Side-chain changes in an antibody Fv directed at a UPF0122 protein

The surface that the binder comes to cover on the UPF0122 protein BM613_09180 from Sulfoacidibacillus is mostly helical, with a few loop residues, and is rich in charged and polar side chains. The binder is an antibody Fv with a heavy and a light variable domain. Every structure and effect on binding described here is a prediction model's estimate, presumably sensible but never measured.

The target sequence is: MNAPWNTLETHLLFDYYGALLTERQQKVLAMRLFDDLSLTEVAQELEITRQAVHDLFHRTVEQLKDYEQKLGLIAADRRRKKILDELIERLRKEFSVTEEILEALRDVMQG

The starting design is: VH: QVQLQQSGPGLVKPSQTLSLTCTVAGGSISSNLYEWSWIRQPAGKGLEWIGRIYNRVTTYYNPSLKSRVTISVDTSKNQFSLRLSSVTAEDTAVYYCARTEFDDDVGYYRMVVWGKGTTVTVSS VL: AIRMTQSPSSLSASVGDRVTITCQASQDDDIIVNWYQQKPGKAPKLLIYVNSKLSTGVPSRFSGSGFGTDFTFTISSLQPEDIATYYCQQVDFYSWTFGQGTKLEIK

Modelled complex:
């Protein structure tokens, strides 16, 4: 993934890997992503400069991307979902399968 | 306790590629606490940041040099390297490697650990 | 990228003098400035980071201050071993810029 980050991608990375971050890193991302605080508001809260907030945020996003590069949990979930969706479609076409059974298959993908 | 040991040729011909390495002694190049930088200094002139590499793959380069610079990591040798292509006499300088620290609490960079420098002359 | 303009380019002072070097940024981005000492033939040594904090083992006669675009480095009482060139450095996530340096000589 060599494209610029975006809000949706960053939320997803934080959901999967946020627990691996330091408490300060989690706080910075949460304030920017969930509380919609400006750089100035975060800087004031953390008693650091706006440039430091900017740098800490972007450094943390790069760290989250590195976790996905190494662990691949998001990519793995996407592959499993794709395979499951294809299997469900084939089961519907070729067999009379109840929604109870299909829901059980979906639960495997969740985890 | 961490030391940076520089190596590479001191003489390079114009239009060729300058290639330098920096070996990390007493620490690991794979640490995500640190970044690895190259800086240069022409004789009698100021310091110029060339670029840095984070997490073995993520690079940031001085815009004035970006088209000619590659910084890379070799984890098996505990080294990081600089390649500067299409050199001219203007690339003659002392080249330094440095370990860069980023403070995850306050969001700042600093370079405490430096190599001793490698003098590189670009001449026919 | 932010350009750092350092003043003066050189200066001479006597032992015991107060020495002041300034660095001005081309943009007010609420920047962070570090200060380095470089003695002839040696790699730079970090003295001050985050505008005003002393690096480990640096004598208290060295200090830094500033905000916005104007940053100041001070030696409160010049010593013979302080003969060096001094550099400011702006750092951010994308690129780093050194000032052009101030060569300090002892009279």
């Amino acid at each position: 993934m060599n494209a610029p980050w975006n809000t949706l991608e960053t939320h997803l990375l934080f959901d999967y890997y946020g627990a691996l971050l330091t408490e300060r890193q989690q706080k910075v991302l949460a304030m920017r992503l969930f509380d919609d605080l400006s750089l100035t508001e975060v800087a004031q809260e953390l008693e650091i400069t706006r440039q430091a907030v900017h740098d800490l945020f972007h450094r943390t996003v790069e760290q989250l991307k590195d976790y996905e590069q190494k662990l691949g949990l998001i990519a793995a979930d996407r592959r499993r979902k794709k395979i499951l969706d294809e299997l469900i479609e084939r089961l519907r076409k070729e067999f009379s399968v109840t929604e109870e059974i299909l829901e059980a298959l979906r639960d495997v993908m969740q985890g | 306790q961490v030391q940076l040991q520089q190596s590479g040729p001191g003489l390079v011909k114009p239009s060729q590629t300058l290639s330098l390495t920096c070996t990390v002694a007493g620490g690991s190049i794979s640490s995500n606490l640190y970044e690895w930088s190259w800086i240069r200094q022409p004789a009698g002139k100021g310091l110029e940041w060339i670029g840095r590499i984070y997490n073995r793959v993520t690079t940031y380069y001085n815009p004035s040099l970006k088209s000619r610079v590659t910084i890379s990591v070799d984890t098996s040798k505990n080294q990081f390297s600089l390649r500067l292509s299409s050199v001219t006499a203007e690339d003659t300088a002392v080249y330094y490697c440095a370990r860069t620290e980023f403070d995850d609490d306050v969001g700042y960079y600093r370079m405490v650990v430096w190599g001793k420098g490698t003098t590189v002359t670009v001449s026919s | 990228a932010i350009r750092m303009t350092q003043s003066p380019s050189s200066l001479s002072a006597s032992v015991g003098d107060r020495v002041t070097i300034t660095c001005q940024a081309s943009q007010d981005d609420d920047i962070i400035v570090n200060w380095y000492q470089q003695k002839p033939g040696k790699a730079p040594k970090l003295l001050i980071y985050v505008n005003s904090k002393l690096s480990t083992g640096v004598p208290s006669r060295f200090s830094g201050s500033g905000f916005g675009t104007d940053f100041t480095f001070t030696i409160s009482s010049l010593q013979p071993e302080d003969i060096a060139t001094y550099y400011c450095q702006q750092v951010d996530f994308y690129s780093w810029t050194f000032g052009q340096g101030t060569k300090l000589e002892i009279k």

Numbering runs sequentially along each chain and follows no antibody scheme. Binder residues are marked heavy or light, and all others belong to the target. Each mutant is made from, and compared with, the current lead, which at first is the starting design.

The first mutant combines heavy N55L in CDR-H2 with light V91A/F93Y in CDR-L3. The old residues have no assignable contacts, because the starting design cannot be placed reliably. Predicted affinity is higher, and the mutant becomes the current lead. Heavy L55 rests against E62 and D66, light A91 makes a backbone hydrogen bond to Q51, and light Y93 makes one to D55 while lying against D55, H58 and R59. Leucine may suit the carbon portions of the acidic side chains, but no single change can be credited.

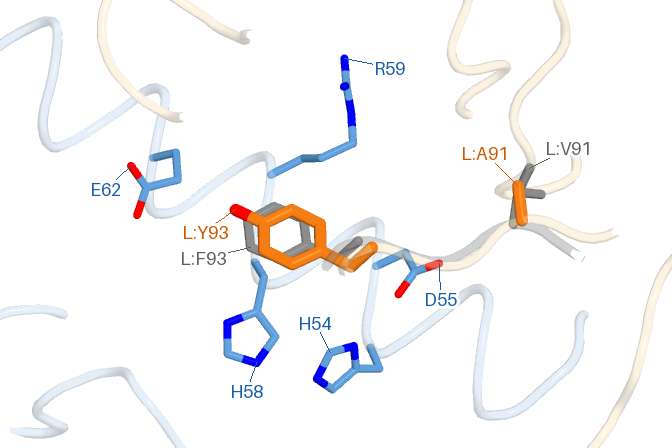
Light F93Y/V91A is shown beside H54, D55, H58, R59 and E62, with old side chains in gray, new ones in orange and target residues in blue. Here and below, any dashes link polar atoms that lie close in one sampled model; only those that persist from model to model count as bonds in the text.

Heavy N32G/Y54A alters a CDR-H1 asparagine that grazes R59, Q63 and Y67, and a CDR-H2 tyrosine that lies against R59 and E62. This mutant scores far below the current lead and has no dependable pose. Removing the ring probably costs packing, and glycine may loosen its loop, though the two effects cannot be separated.

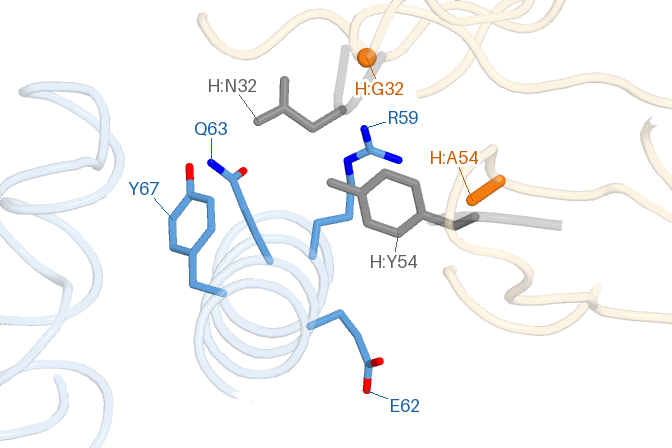
Heavy Y54A/N32G is shown with target R59, E62, Q63 and Y67.

In CDR-H3, heavy Y109E replaces a tyrosine in contact with D55 and R59. The change is expected to reduce affinity sharply, and the Fv no longer settles in a clear position. Glutamate could in principle pair with R59, but it gives up a broad ring and may be repelled by D55.

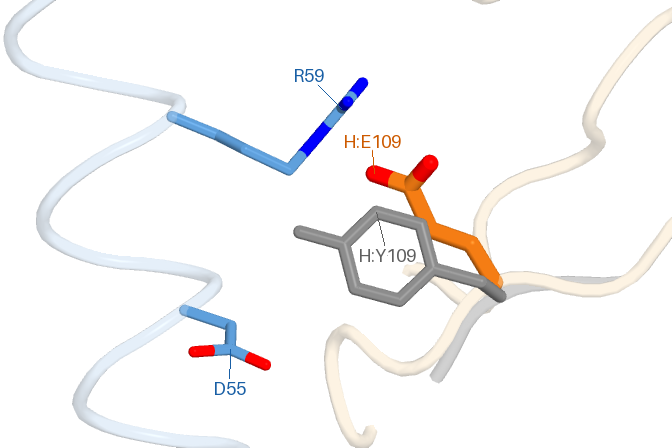
Heavy Y109E is laid onto the earlier design's pose, next to target D55 and R59.

Heavy F102Y adds a hydroxyl to a CDR-H3 ring that sits against D55, L56 and R59. By the model, the mutant is less likely to bind, and its placement is uncertain. A plausible reason is that the spot beside L56 offers the hydroxyl neither room nor a good partner.

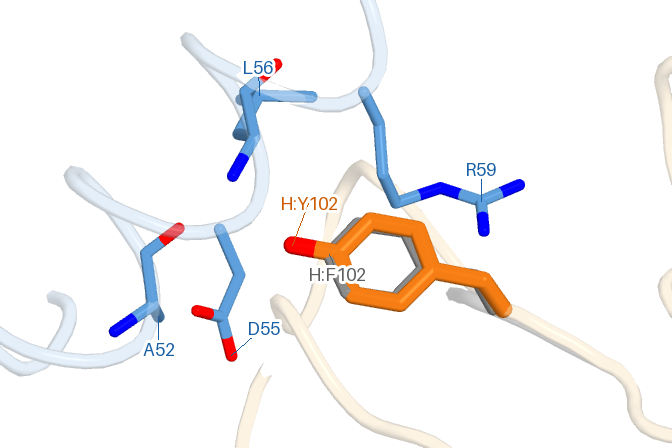
Heavy F102Y appears among target A52, D55, L56 and R59.

Another mutant joins heavy D105G to light D29K/A91V. In the current lead, heavy D105 in CDR-H3 has a backbone hydrogen bond to R24, light A91 has one to Q51, and light D29 in CDR-L1 just reaches Q51. Predicted affinity is lower, and no reliable pose emerges. Glycine may make its loop too mobile, the changes in charge may sit poorly near target arginines, or valine may crowd Q51.

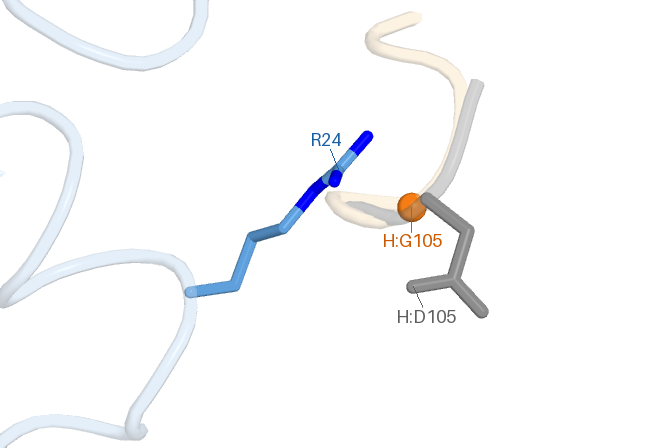
Heavy D105G is drawn with target R24.

Light I32L exchanges a CDR-L1 residue touching T49 for its isomer. The mutant scores above the current lead and replaces it. Leucine still touches T49, while heavy Y109 loses its contact with D55, so the contacts do not explain the gain.

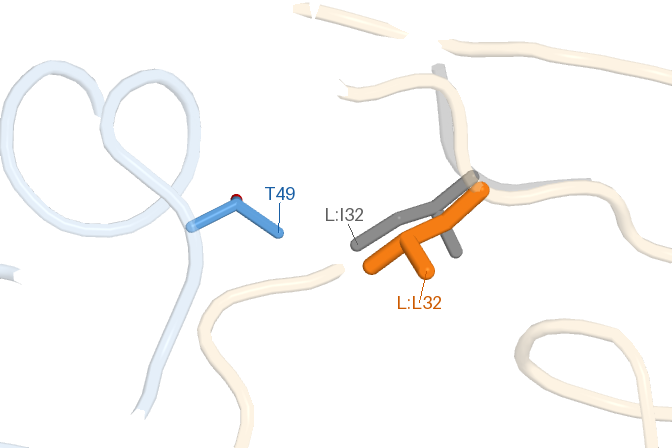
Light I32L is shown against target T49.

Heavy T58S removes a methyl group from a CDR-H2 threonine that both leans on E62 and hydrogen-bonds to it. This change is expected to enhance affinity and is carried forward. Serine keeps only the hydrogen bond. Nearby, heavy S30 gains a backbone hydrogen bond to K70, and heavy N32 gains one to R59 along with a hydrogen bond to D66. Heavy L55 lets go of E62 and Q63, and heavy R56 loses a salt bridge with D66. The smaller side chain may let the heavy loops resettle, with CDR-H1 better engaged.

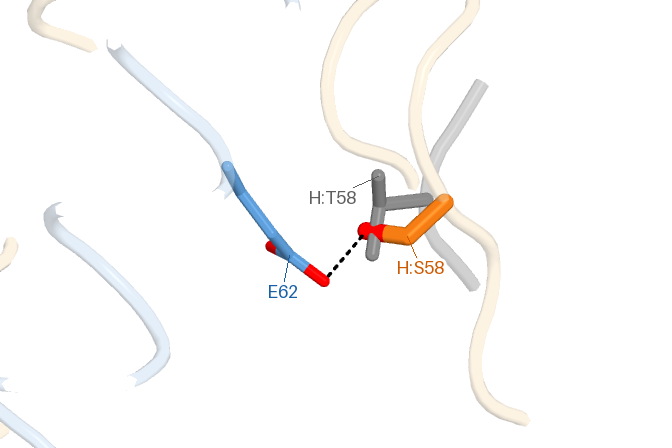
Heavy T58S is shown next to target E62.

Heavy Y54F comes paired with light D92N. The tyrosine hydrogen-bonds to R59 and covers R59, E62 and Q63, whereas the CDR-L3 aspartate only brushes Q51 and D55. The pair has lower predicted affinity. Light N92 now lies against Q51, and heavy F54 retains contact with R59 and E62 but lacks the hydrogen bond. The CDR-H1 backbone bonds disappear, and like charges draw close, heavy R52 to R59 and heavy R56 to K70. The hydroxyl may help hold these loops in register, although the light change could also contribute.

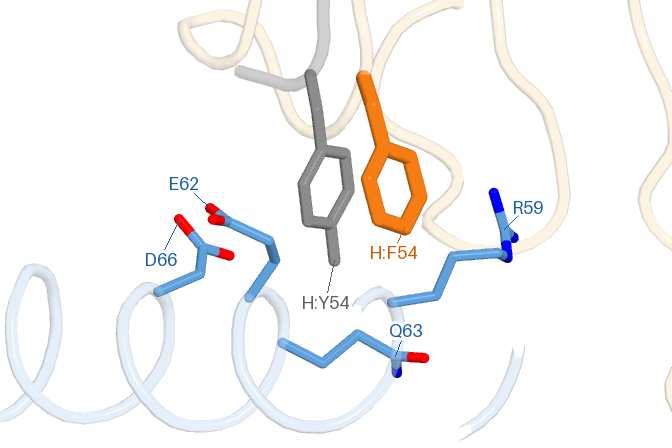
Heavy Y54F is drawn with target R59, E62, Q63 and D66.

Heavy T100I, at a CDR-H3 position with no consistent target contact, is combined with light Y93F. That tyrosine spans D55, H58, R59 and E62, with a backbone hydrogen bond to D55 and a further hydrogen bond to E62. The model finds this mutant more likely to bind, and it becomes the current lead. Light F93, the starting residue restored, keeps everything except the bond to E62, so the hydroxyl appears dispensable. Heavy I100 also stays clear of the target. It might support its loop from within, but the contacts leave the gain unexplained.

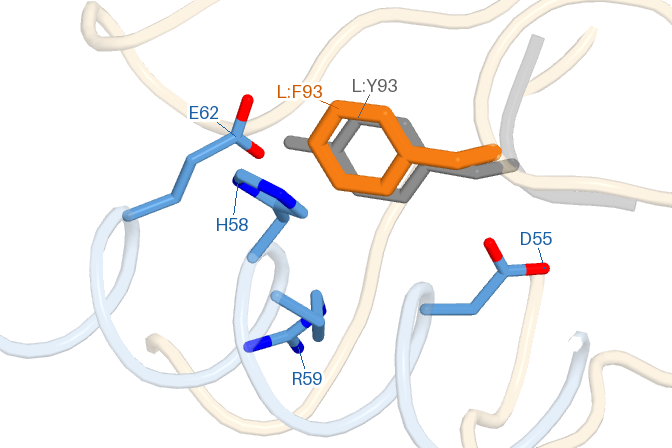
Light Y93F is shown with target D55, H58, R59 and E62.

Heavy S58D with light L32A changes the serine bonded to E62 and the leucine resting on T49. Predicted affinity is much lower. Heavy D58 puts a negative charge beside E62, and light A32 leaves T49 and only skims Q51. The CDR-H1 backbone bonds are again lost, and heavy R52 and heavy R56 again approach positive target residues. Charge repulsion and lost packing are both plausible causes.

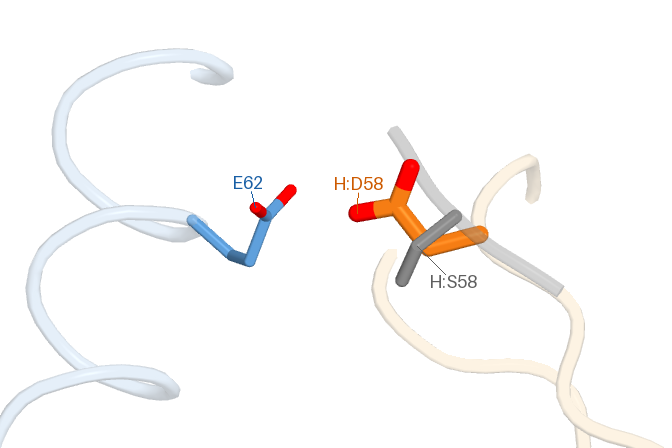
Heavy S58D appears beside target E62.

Heavy F102S with light Y94V replaces two rings, the first lying on D55, L56 and R59 and the second, in CDR-L3, on H54. The mutant is far less likely to bind, by the model, and cannot be placed with confidence. The shorter side chains probably leave gaps, though the share of each is unknown.

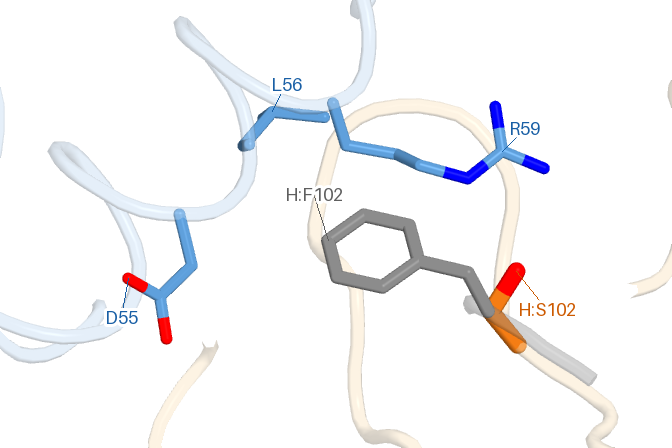
Heavy F102S is laid onto the earlier design's pose, with target D55, L56 and R59.

Heavy Y54D/G107L changes the tyrosine that bonds to R59 and covers E62 and Q63, together with a CDR-H3 glycine in glancing contact with A52, D55 and L56. It scores far below the current lead, with no trustworthy pose. Aspartate lacks the ring, as alanine does, and may also repel E62, while leucine may not fit where glycine passes close to the helix.

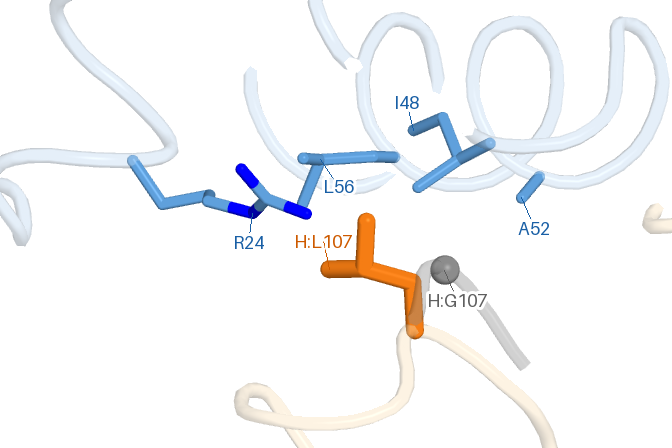
Heavy G107L is shown with target R24, I48, A52 and L56.

Heavy N32Y replaces the asparagine that touches Q63 and D66, hydrogen-bonds to D66 and makes a backbone bond to R59. The change is expected to reduce affinity. Tyrosine keeps those interactions, reaches Y67 and hydrogen-bonds to K70. Elsewhere, among other shifts, heavy S30 loses its backbone bond to K70 and heavy Y54 its bond to R59. The larger residue seems to gain its own contacts at its neighbors' expense.

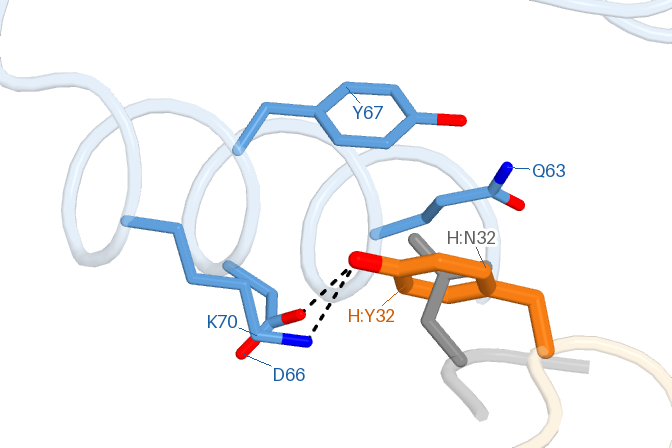
Heavy N32Y is drawn among target Q63, D66, Y67 and K70.

Heavy F102M/V106Y alters the ring on D55, L56 and R59, and a CDR-H3 valine that lightly meets I48 and A52. Predicted affinity is far lower. Heavy M102 holds only R59, and heavy Y106 lies against R24. The loop gains contacts with T22, R24 and Q25, while CDR-H1 loses contacts with Q63, D66 and K70. The Fv may be tipping toward one edge of the site, through either change or both.

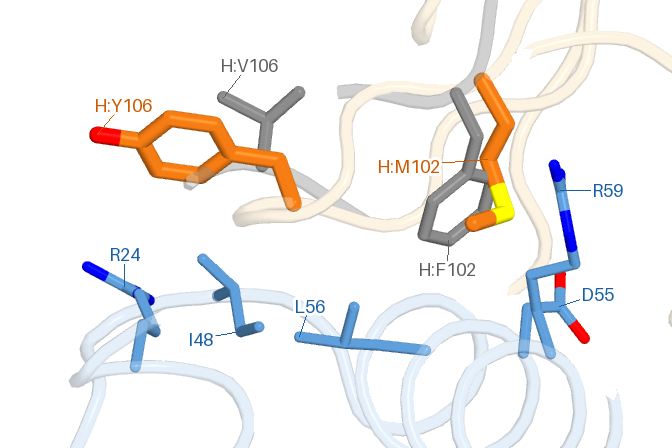
Heavy F102M/V106Y is shown with target R24, I48, D55, L56 and R59.

The best design overall is the mutant that introduces heavy T100I and light Y93F. It differs from the start by heavy N55L/T58S/T100I and light I32L/V91A, and it has a far higher predicted affinity and a confidently modelled interface.

Its sequence is: VH: QVQLQQSGPGLVKPSQTLSLTCTVAGGSISSNLYEWSWIRQPAGKGLEWIGRIYLRVSTYYNPSLKSRVTISVDTSKNQFSLRLSSVTAEDTAVYYCARIEFDDDVGYYRMVVWGKGTTVTVSS VL: AIRMTQSPSSLSASVGDRVTITCQASQDDDILVNWYQQKPGKAPKLLIYVNSKLSTGVPSRFSGSGFGTDFTFTISSLQPEDIATYYCQQADFYSWTFGQGTKLEIK

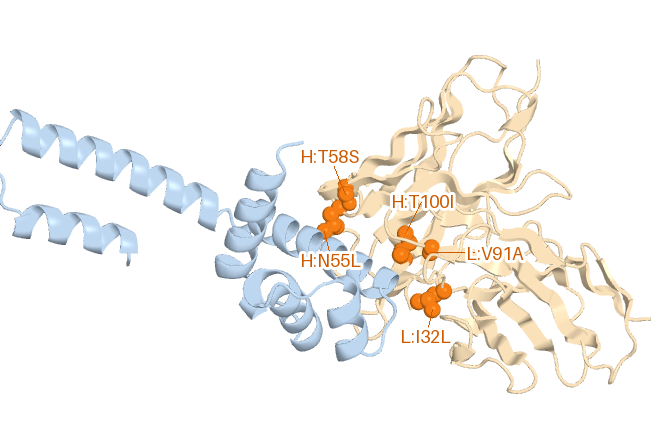
The whole final complex is shown with the target in pale blue, the binder in pale orange and the side chains that differ from the start as orange spheres.

The predictions favor a binder that lays aromatic rings along the target helix from H54 to Q63, centered on R59. They favor phenylalanine at heavy 102, tyrosine at heavy 109 and, on evidence from combined changes, tyrosine at heavy 54 and light 94. Light 93 accepts either ring. Around this core, they prefer compact hydrogen-bonding residues, serine at heavy 58 for E62 and asparagine at heavy 32 for D66, with leucine at light 32 against T49. The modelled interface also includes salt bridges from heavy E35 to R59 and light D30 to R50, and backbone bonds from CDR-H3 to R24. The predictions argue against trading the central rings for small or flexible residues, placing new acids beside D55 or E62, and adding bulk that wins local contacts but disturbs the hydrogen bonds to R59 and K70.